# Side-chain substitutions in a nanobody against an immunity protein 35 domain

The starting design is a 124-residue nanobody (VHH) that sits against an immunity protein 35 domain-containing protein from Oxalobacteraceae, mainly through its CDR3 loop. All structures and binding outcomes here are computer predictions, not measurements.

Target sequence: MSPINDSSALKLAEAKVRELGAACGDEFEIFGEETQEIEQGWVFFYNSADYVRTRNPLSALAGNGPLLVLRDGRIAVLSTSVSWQEAVIQVPHAETGWVA

Starting nanobody: QVQLVESGGGSVQAGGSLRLSCAASGSTLSNYNMAWFRQAPGKGREGVAVIRKDGTTADAVKGRFTISQDNAKNTLYLQMNSLKPEDTAMYYCAATRPSSSSASTFLSYYYQYWGQGTQVTVSS

Predicted starting complex, target first:
Amino acid sequence: MSPINDSSALKLAEAKVRELGAACGDEFEIFGEETQEIEQGWVFFYNSADYVRTRNPLSALAGNGPLLVLRDGRIAVLSTSVSWQEAVIQVPHAETGWVA
Amino acid sequence: QVQLVESGGGSVQAGGSLRLSCAASGSTLSNYNMAWFRQAPGKGREGVAVIRKDGTTADAVKGRFTISQDNAKNTLYLQMNSLKPEDTAMYYCAATRPSSSSASTFLSYYYQYWGQGTQVTVSS
Repeated sequence: MSPINDSSALKLAEAKVRELGAACGDEFEIFGEETQEIEQGWVFFYNSADYVRTRNPLSALAGNGPLLVLRDGRIAVLSTSVSWQEAVIQVPHAETGWVA
Repeated sequence: QVQLVESGGGSVQAGGSLRLSCAASGSTLSNYNMAWFRQAPGKGREGVAVIRKDGTTADAVKGRFTISQDNAKNTLYLQMNSLKPEDTAMYYCAATRPSSSSASTFLSYYYQYWGQGTQVTVSS
């Protein structure tokens, strides 16, 4: 098992966010200051670039689940129907998971 | 932990007004950041108005809706004025502990407690 660091986790999250934005023809951006490190890895929060930069509530996306980057580099898209804290409980631990 | 129950939804003509209530039990509302969210069919839960523990408020409807609390009744309100057909949605009351950045109070996944919703329908 080769756990990644926070800098690598961020690069993975940025690539995913770019992919998600490109798929709908929009520019998305990570709230860097909102990132949460937890036991399983890192939770990254993102929204439209306009909302991240201006905080204009009219630009806020709905339905864009946060990204959990696991310590093995896998990414889980979290549900928006519960709090992010509840959503992460439902993701299996990558460090002890199927690799064994 | 807090339980939330919305009421006051219904049908109203465009330009009309409606007042939603959210009764809380199990904990005191004044200890939380509180918000109203809405969800139209096929869309995510959109933040409408927030009232933070420090008493500051904001809205995403250009001032047409006013969020308020009655701490004696442990009840959150949403006064909805100048209603438009695009305000048609299921409206939810939500609460979360005030440890999060205030910039995130409009985003559904920061909220830990939710009501079951009350429907608002605005006819043209």

Numbering runs sequentially along each chain, without an antibody numbering scheme. In CDR3, Ser101 hydrogen-bonds to target Glu34, Ser104 to target Tyr51, and Ser108 to the backbone of target Thr80. Phe106 rests on target Pro57, and Leu107 on target Phe31 and Tyr51. Tyr109 lies against target Phe45 and Pro66 and forms a backbone-to-backbone hydrogen bond with target Trp84, while Tyr110 contacts target Phe45 and Trp84. From the framework, Ala60 and Lys62 reach target Pro57 and Leu58, respectively.

Every substitution is in the nanobody, and each trial is compared with the baseline, the best design up to that point.

## 1. Asp59Asn, Ser101Ala, Phe106Asn and Tyr111Phe

Ser101 hydrogen-bonds to target Glu34 and Phe106 covers target Pro57. Asp59 only brushes that proline, and Tyr111 grazes target Val82 and Ser83.

The predicted effect is strongly negative, and the baseline stays. No reliable pose emerges. Losing both a hydrogen-bonding hydroxyl and an aromatic ring against proline could explain this, but the four substitutions cannot be judged separately.

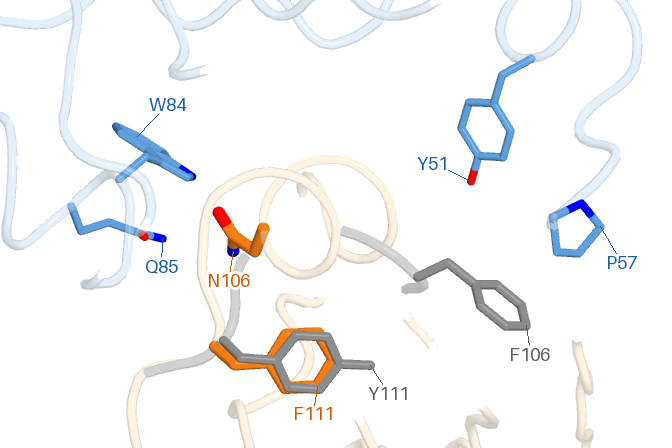
Phe106Asn and Tyr111Phe, overlaid on the earlier pose near target Tyr51, Pro57, Trp84 and Gln85, with old side chains gray, new ones orange and target residues blue. In every panel, a dashed line is a polar contact in that particular model; the description keeps to bonds found in a majority of the models.

## 2. Ser108Thr, Tyr109Trp, Tyr110Ser and Tyr111Met

This stretch holds Ser108's bond to target Thr80, the contacts of Tyr109 and Tyr110 around target Phe45 and Trp84, and Tyr111's light touch on target Val82 and Ser83.

Predicted affinity falls sharply, so none is kept. The variant cannot be placed with confidence. Enlarging one aromatic residue while removing its neighbor's ring may spoil the fit, though no single culprit is identified.

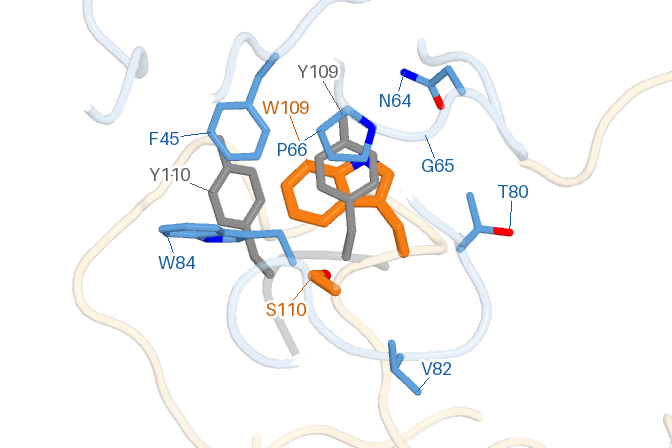
Tyr109Trp and Tyr110Ser with target Phe45, Pro66, Thr80 and Trp84.

## 3. Gln112Glu

Gln112 sits at the edge of the interface, just grazing target Ser83. Glutamate has nearly the same shape but carries a negative charge.

Predicted binding is improved, and Glu112 enters the baseline. Its contact with Ser83 remains marginal, while nanobody Tyr109 now also rests on target Thr80. The benefit may be an indirect settling of the loop, since Glu112's own contacts do not explain it.

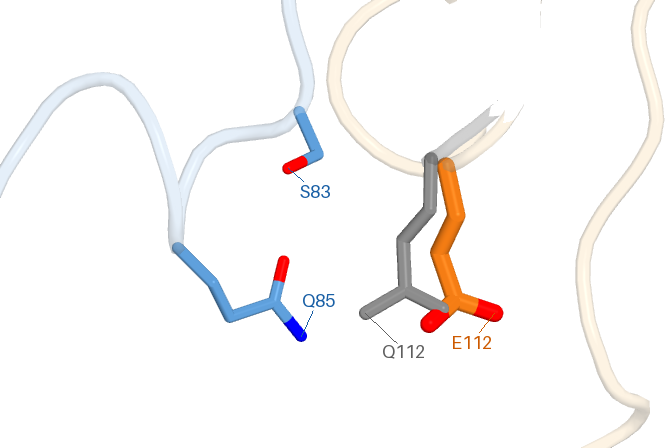
Gln112Glu beside target Ser83 and Gln85.

## 4. Ser102Ala, Tyr109Leu, Tyr110Asn and Glu112Pro

Tyr109 and Tyr110 between them cover target Phe45, Pro66, Thr80 and Trp84. Ser102 lightly touches target Glu34 and Arg55, and Glu112 skims target Ser83.

The modelled interface deteriorates severely, and the set is dropped. There is no dependable pose to inspect. Two rings disappear from a largely nonpolar patch and proline restricts the backbone, either of which might be responsible.

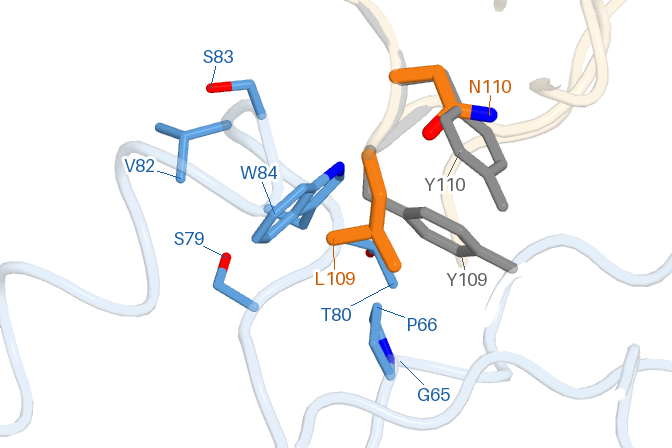
Tyr109Leu and Tyr110Asn, superimposed on the earlier pose near target Pro66, Thr80 and Trp84.

## 5. Leu107Met

Leu107 nestles against the rings of target Phe31 and Tyr51. Methionine is also hydrophobic, but longer, unbranched and more flexible.

Predicted binding is reduced, and leucine stays. Met107 leans on target Ala60 instead of the two rings, and nanobody Tyr109 picks up target Asn64. Hydrophobicity alone seems insufficient here, with leucine's branched shape probably fitting better.

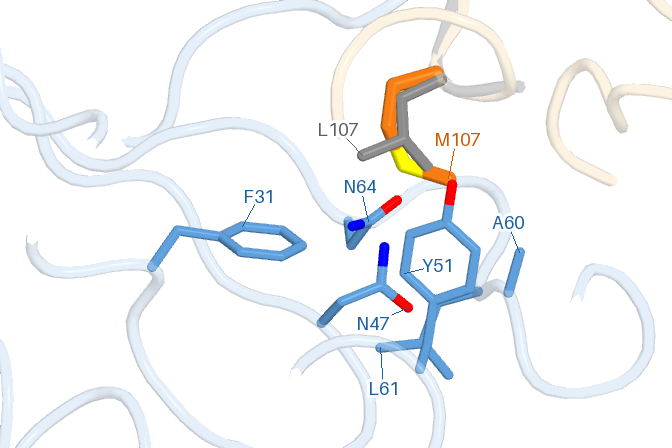
Leu107Met among target Phe31, Tyr51, Ala60 and Leu61.

## 6. Ser104Leu

Ser104 lies against target Tyr51 and hydrogen-bonds to it. Leucine replaces the hydroxyl with a larger, nonpolar branch.

Predicted affinity rises substantially, and this becomes the baseline. Leu104 contacts target Phe31, Glu34 and Phe45, while the backbone of nanobody Ala103 takes over hydrogen bonding to Tyr51. Nanobody Leu107 loses its packing with Phe31, and Tyr110 with Phe45 and Trp84. Leucine probably covers the two phenylalanines well enough to outweigh those losses, especially as Tyr51 keeps a polar partner.

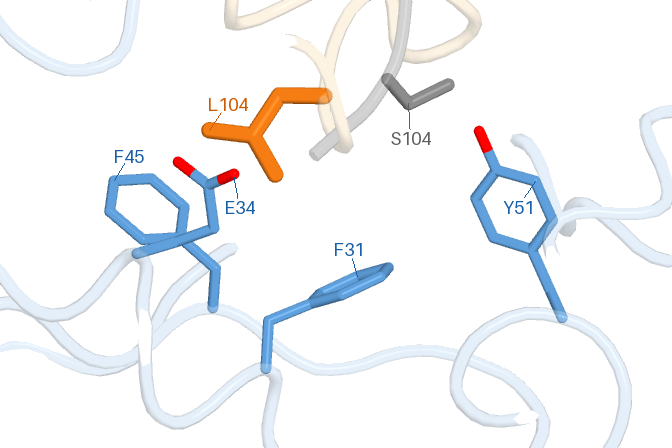
Ser104Leu with target Phe31, Glu34, Phe45 and Tyr51.

## 7. Leu104Tyr

Leu104 sits among target Phe31, Glu34 and Phe45. Tyrosine offers a longer, flat side chain with a polar tip.

Here the predicted effect is heavily negative, and Leu104 remains. Tyr104 contacts and hydrogen-bonds to Glu34 but no longer presses on either phenylalanine, although nanobody Leu107 regains Phe31. A new hydrogen bond appears to be a poor exchange for that nonpolar packing.

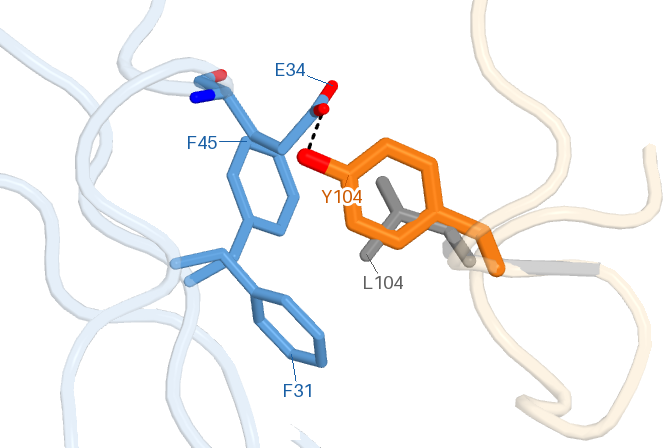
Leu104Tyr near target Phe31, Glu34 and Phe45.

## 8. Leu107Asn

In this baseline, Leu107 rests on target Tyr51. Asparagine is similar in size and branching, but polar.

Predicted binding is greatly reduced, so the baseline is unchanged. No trustworthy pose is found. An amide is costly to bury without hydrogen-bond partners, which may be the problem beside this aromatic surface.

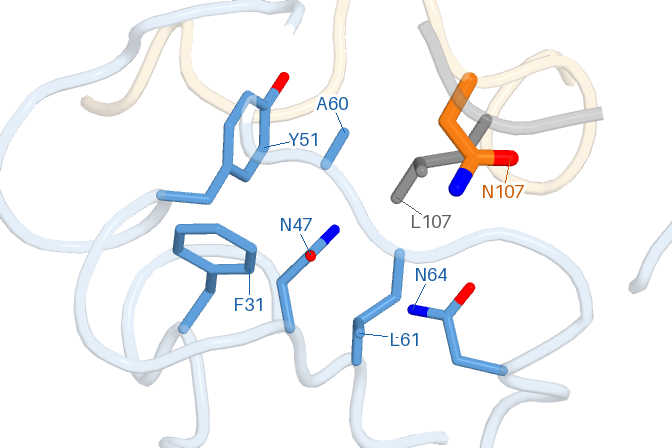
Leu107Asn surrounded by target Phe31, Asn47, Tyr51 and Leu61.

## 9. Leu104Phe, Phe106Pro, Leu107Gln and Tyr109Ala

Leu104 contacts target Phe31, Glu34 and Phe45, Phe106 covers target Pro57, and Leu107 meets target Tyr51. Tyr109 spans target Phe45, Pro66, Thr80, Ser83 and Trp84.

The modelled interface deteriorates badly, and all four are discarded. The binding position becomes uncertain. Much of the loop's hydrophobic face changes at once, so this says little about any one position.

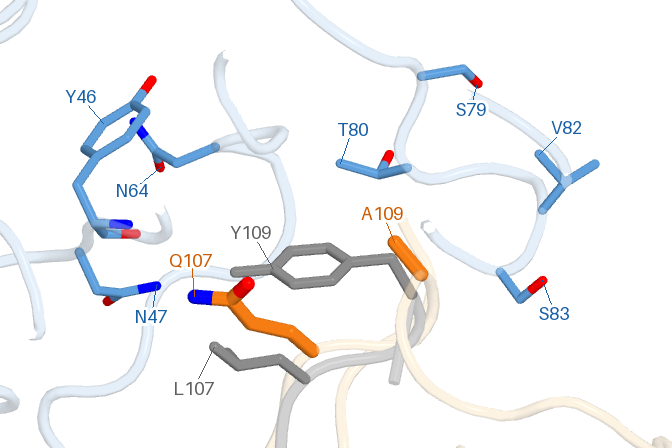
Tyr109Ala and Leu107Gln, placed on the earlier pose near target Asn47, Asn64, Thr80 and Ser83.

## 10. Ala58Asn, Ala103Arg, Leu104Val and Ser108Thr

Nanobody Ala58, in CDR2, has no consistent target contact. Ala103 sits against target Phe31 and Glu34, its backbone bonded to target Tyr51. Leu104 also reaches target Phe45, and Ser108 bonds to target Thr80.

Predicted affinity falls steeply, and the baseline holds. The complex has no convincing pose. Arginine may crowd alanine's snug site, or valine may fall short of leucine's reach, but neither is tested alone.

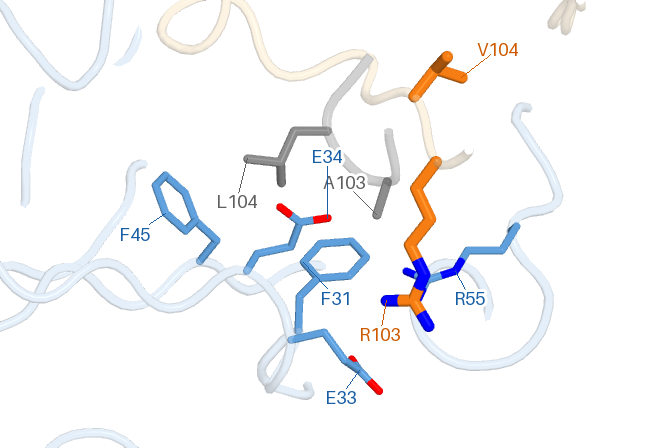
Ala103Arg and Leu104Val, overlaid on the earlier pose with target Phe31, Glu34, Phe45 and Arg55.

## 11. Ala58Gln, Ser100Gly, Ser102Ala and Tyr109Phe

Nanobody Ala58 and Ser100 make no lasting target contact, and Ser102 only brushes target Glu34. Tyr109 lies across target Phe45, Pro66, Thr80, Ser83 and Trp84.

The predicted effect is positive, and all four join the baseline. Gln58 reaches target Pro57, Gly100 grazes Glu34, and Ala102 has no steady partner. Phe109 keeps the backbone bond to Trp84 and most of the packing, exchanging Ser83 for target Gly65. Nanobody Leu107 loosens from target Tyr51.

The tyrosine hydroxyl at 109 looks dispensable, and glutamine's extra reach may help, but the gain belongs to the group.

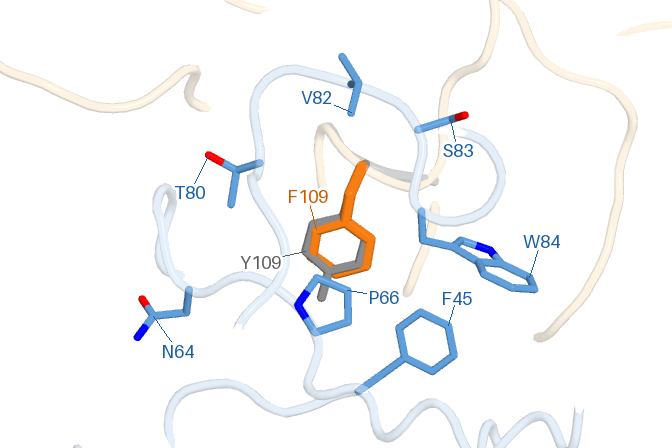
Tyr109Phe among target Phe45, Pro66, Thr80, Ser83 and Trp84.

## 12. Leu104Ser

Leu104 now rests on target Glu34 and Phe45. This substitution restores the starting residue in the new background.

Predicted binding is much reduced, and leucine is retained. Ser104 makes no persistent contact, and nanobody Phe109 loses its packing with target Trp84. Nanobody Leu107 and Tyr110 recover target Tyr51 and Phe45, respectively, but this does not compensate. Together with trial 6, it suggests that nonpolar bulk at 104 anchors the loop.

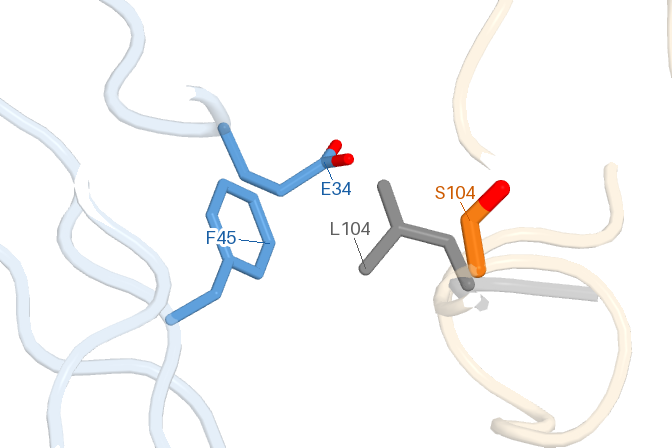
Leu104Ser beside target Glu34 and Phe45.

## 13. Leu107His

Leu107 now makes only glancing contacts with target Phe31, Asn47, Tyr51, Ala60 and Leu61. Histidine introduces a flat, polar ring.

The modelled interface deteriorates markedly, so Leu107 stays. No reliable pose results. Leucine may be filling a mostly nonpolar hollow or supporting the loop's shape, so light contacts need not mean that a position is free to vary.

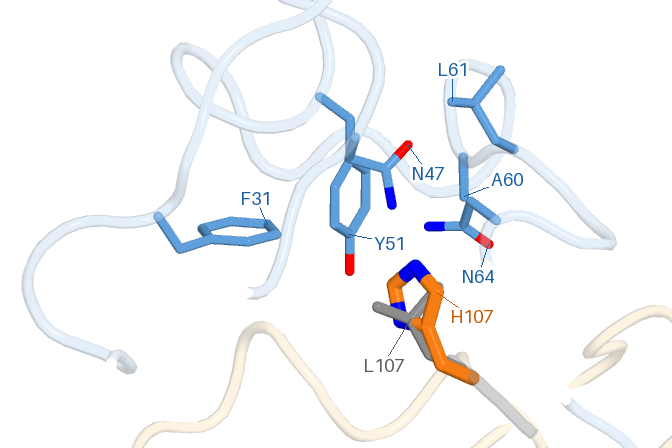
Leu107His with target Phe31, Asn47, Tyr51, Ala60 and Leu61.

## 14. Arg52Lys, Leu107Phe, Ser108Arg and Phe109Tyr

Arg52, in CDR2, has no regular target partner, and Leu107 sits loosely near target Phe31 and Tyr51. Ser108 bonds to target Thr80, and Phe109 covers the patch around target Phe45, Pro66 and Trp84.

The predicted effect is strongly negative, and nothing carries forward. The variant lacks a credible pose. Since earlier baselines accommodate Tyr109, the added bulk at 107 and 108 is a likelier cause, though an unproven one.

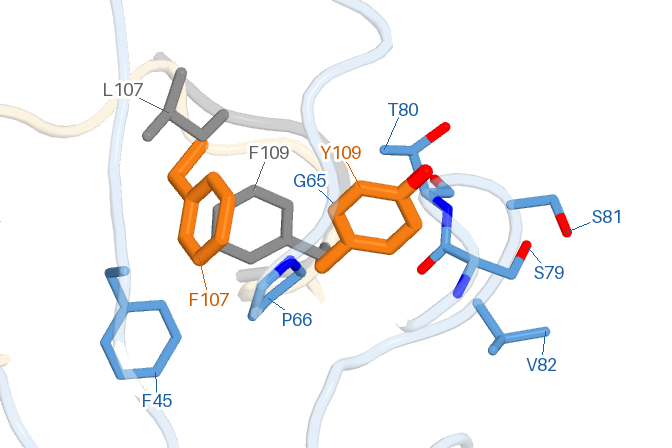
Phe109Tyr and Leu107Phe, superimposed on the earlier pose near target Phe45, Gly65, Pro66 and Thr80.

## 15. Ser108Asn

Ser108 hydrogen-bonds to the backbone of target Thr80. Asparagine can also form hydrogen bonds, but with a longer reach.

Predicted affinity falls a long way, and serine is kept. Asn108 loses the bond and only skims target Ala62 and Thr80. A backbone partner has little freedom to adjust, so the bond probably depends on serine's short length.

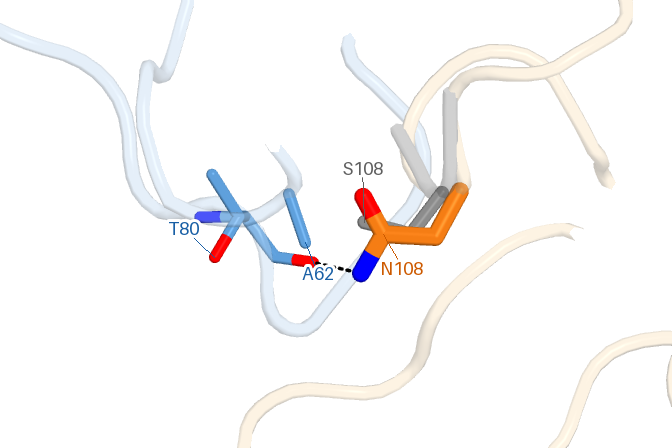
Ser108Asn near target Ala62 and Thr80.

## 16. Ser108Leu

The same serine, bonded to target Thr80, is exchanged for a larger, nonpolar side chain.

Predicted binding is sharply reduced, leaving the baseline in place. Leu108 lies against Thr80 without the hydrogen bond, and nanobody Gln58 gains a bond to the backbone of target Arg55. Neither seems to replace serine's interaction. The serine-to-leucine exchange that helps at 104 does not transfer to this more polar site.

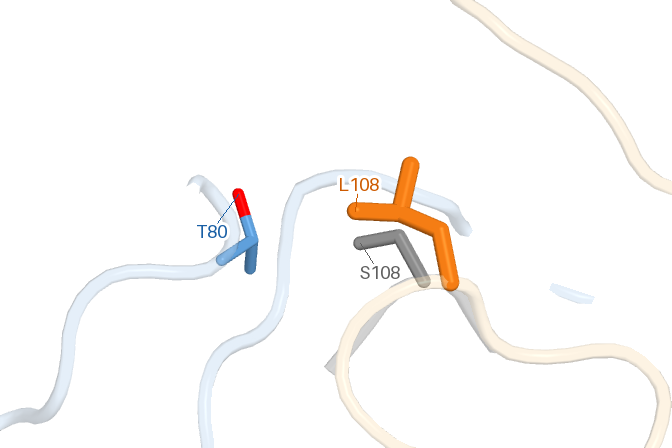
Ser108Leu beside target Thr80.

## What this target wants from a binder

The best design is the one from trial 11, carrying Ala58Gln, Ser100Gly, Ser102Ala, Ser104Leu, Tyr109Phe and Gln112Glu. Its interface is modelled with confidence, and its predicted binding is greatly improved over the start.

Final nanobody: QVQLVESGGGSVQAGGSLRLSCAASGSTLSNYNMAWFRQAPGKGREGVAVIRKDGTTQDAVKGRFTISQDNAKNTLYLQMNSLKPEDTAMYYCAATRPSGSAALTFLSFYYEYWGQGTQVTVSS

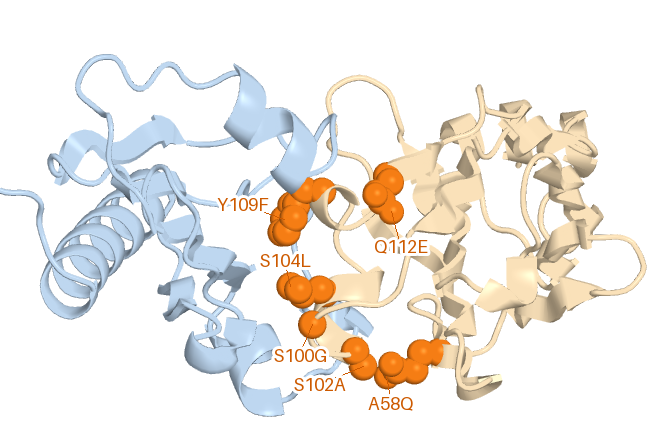
The final complex, with the target pale blue, the nanobody pale orange and side chains that differ from the start shown as orange spheres.

The predictions most clearly favor three CDR3 residues: leucine at 104 against target Phe45 and Glu34, leucine at 107 near target Phe31 and Tyr51, and serine at 108 bonded to the backbone of target Thr80. Glutamate at 112 also helps, for less obvious reasons.

Other features persist in the best model without being tested alone. An aromatic ring at 109 covers target Phe45, Pro66 and Trp84, with a backbone bond to Trp84. Ser101 bonds to target Glu34, and the small Ala103 presents its backbone to target Tyr51. Nanobody Gln58, Ala60 and Phe106 gather around target Pro57, with Lys62 on target Leu58.

The predictions disfavor serine or tyrosine at 104, methionine or polar replacements at 107, and larger side chains at 108, as well as replacing several contacting CDR3 residues together. They favor well-fitted nonpolar side chains on the target's aromatic patch, with short polar groups kept where they meet its backbone.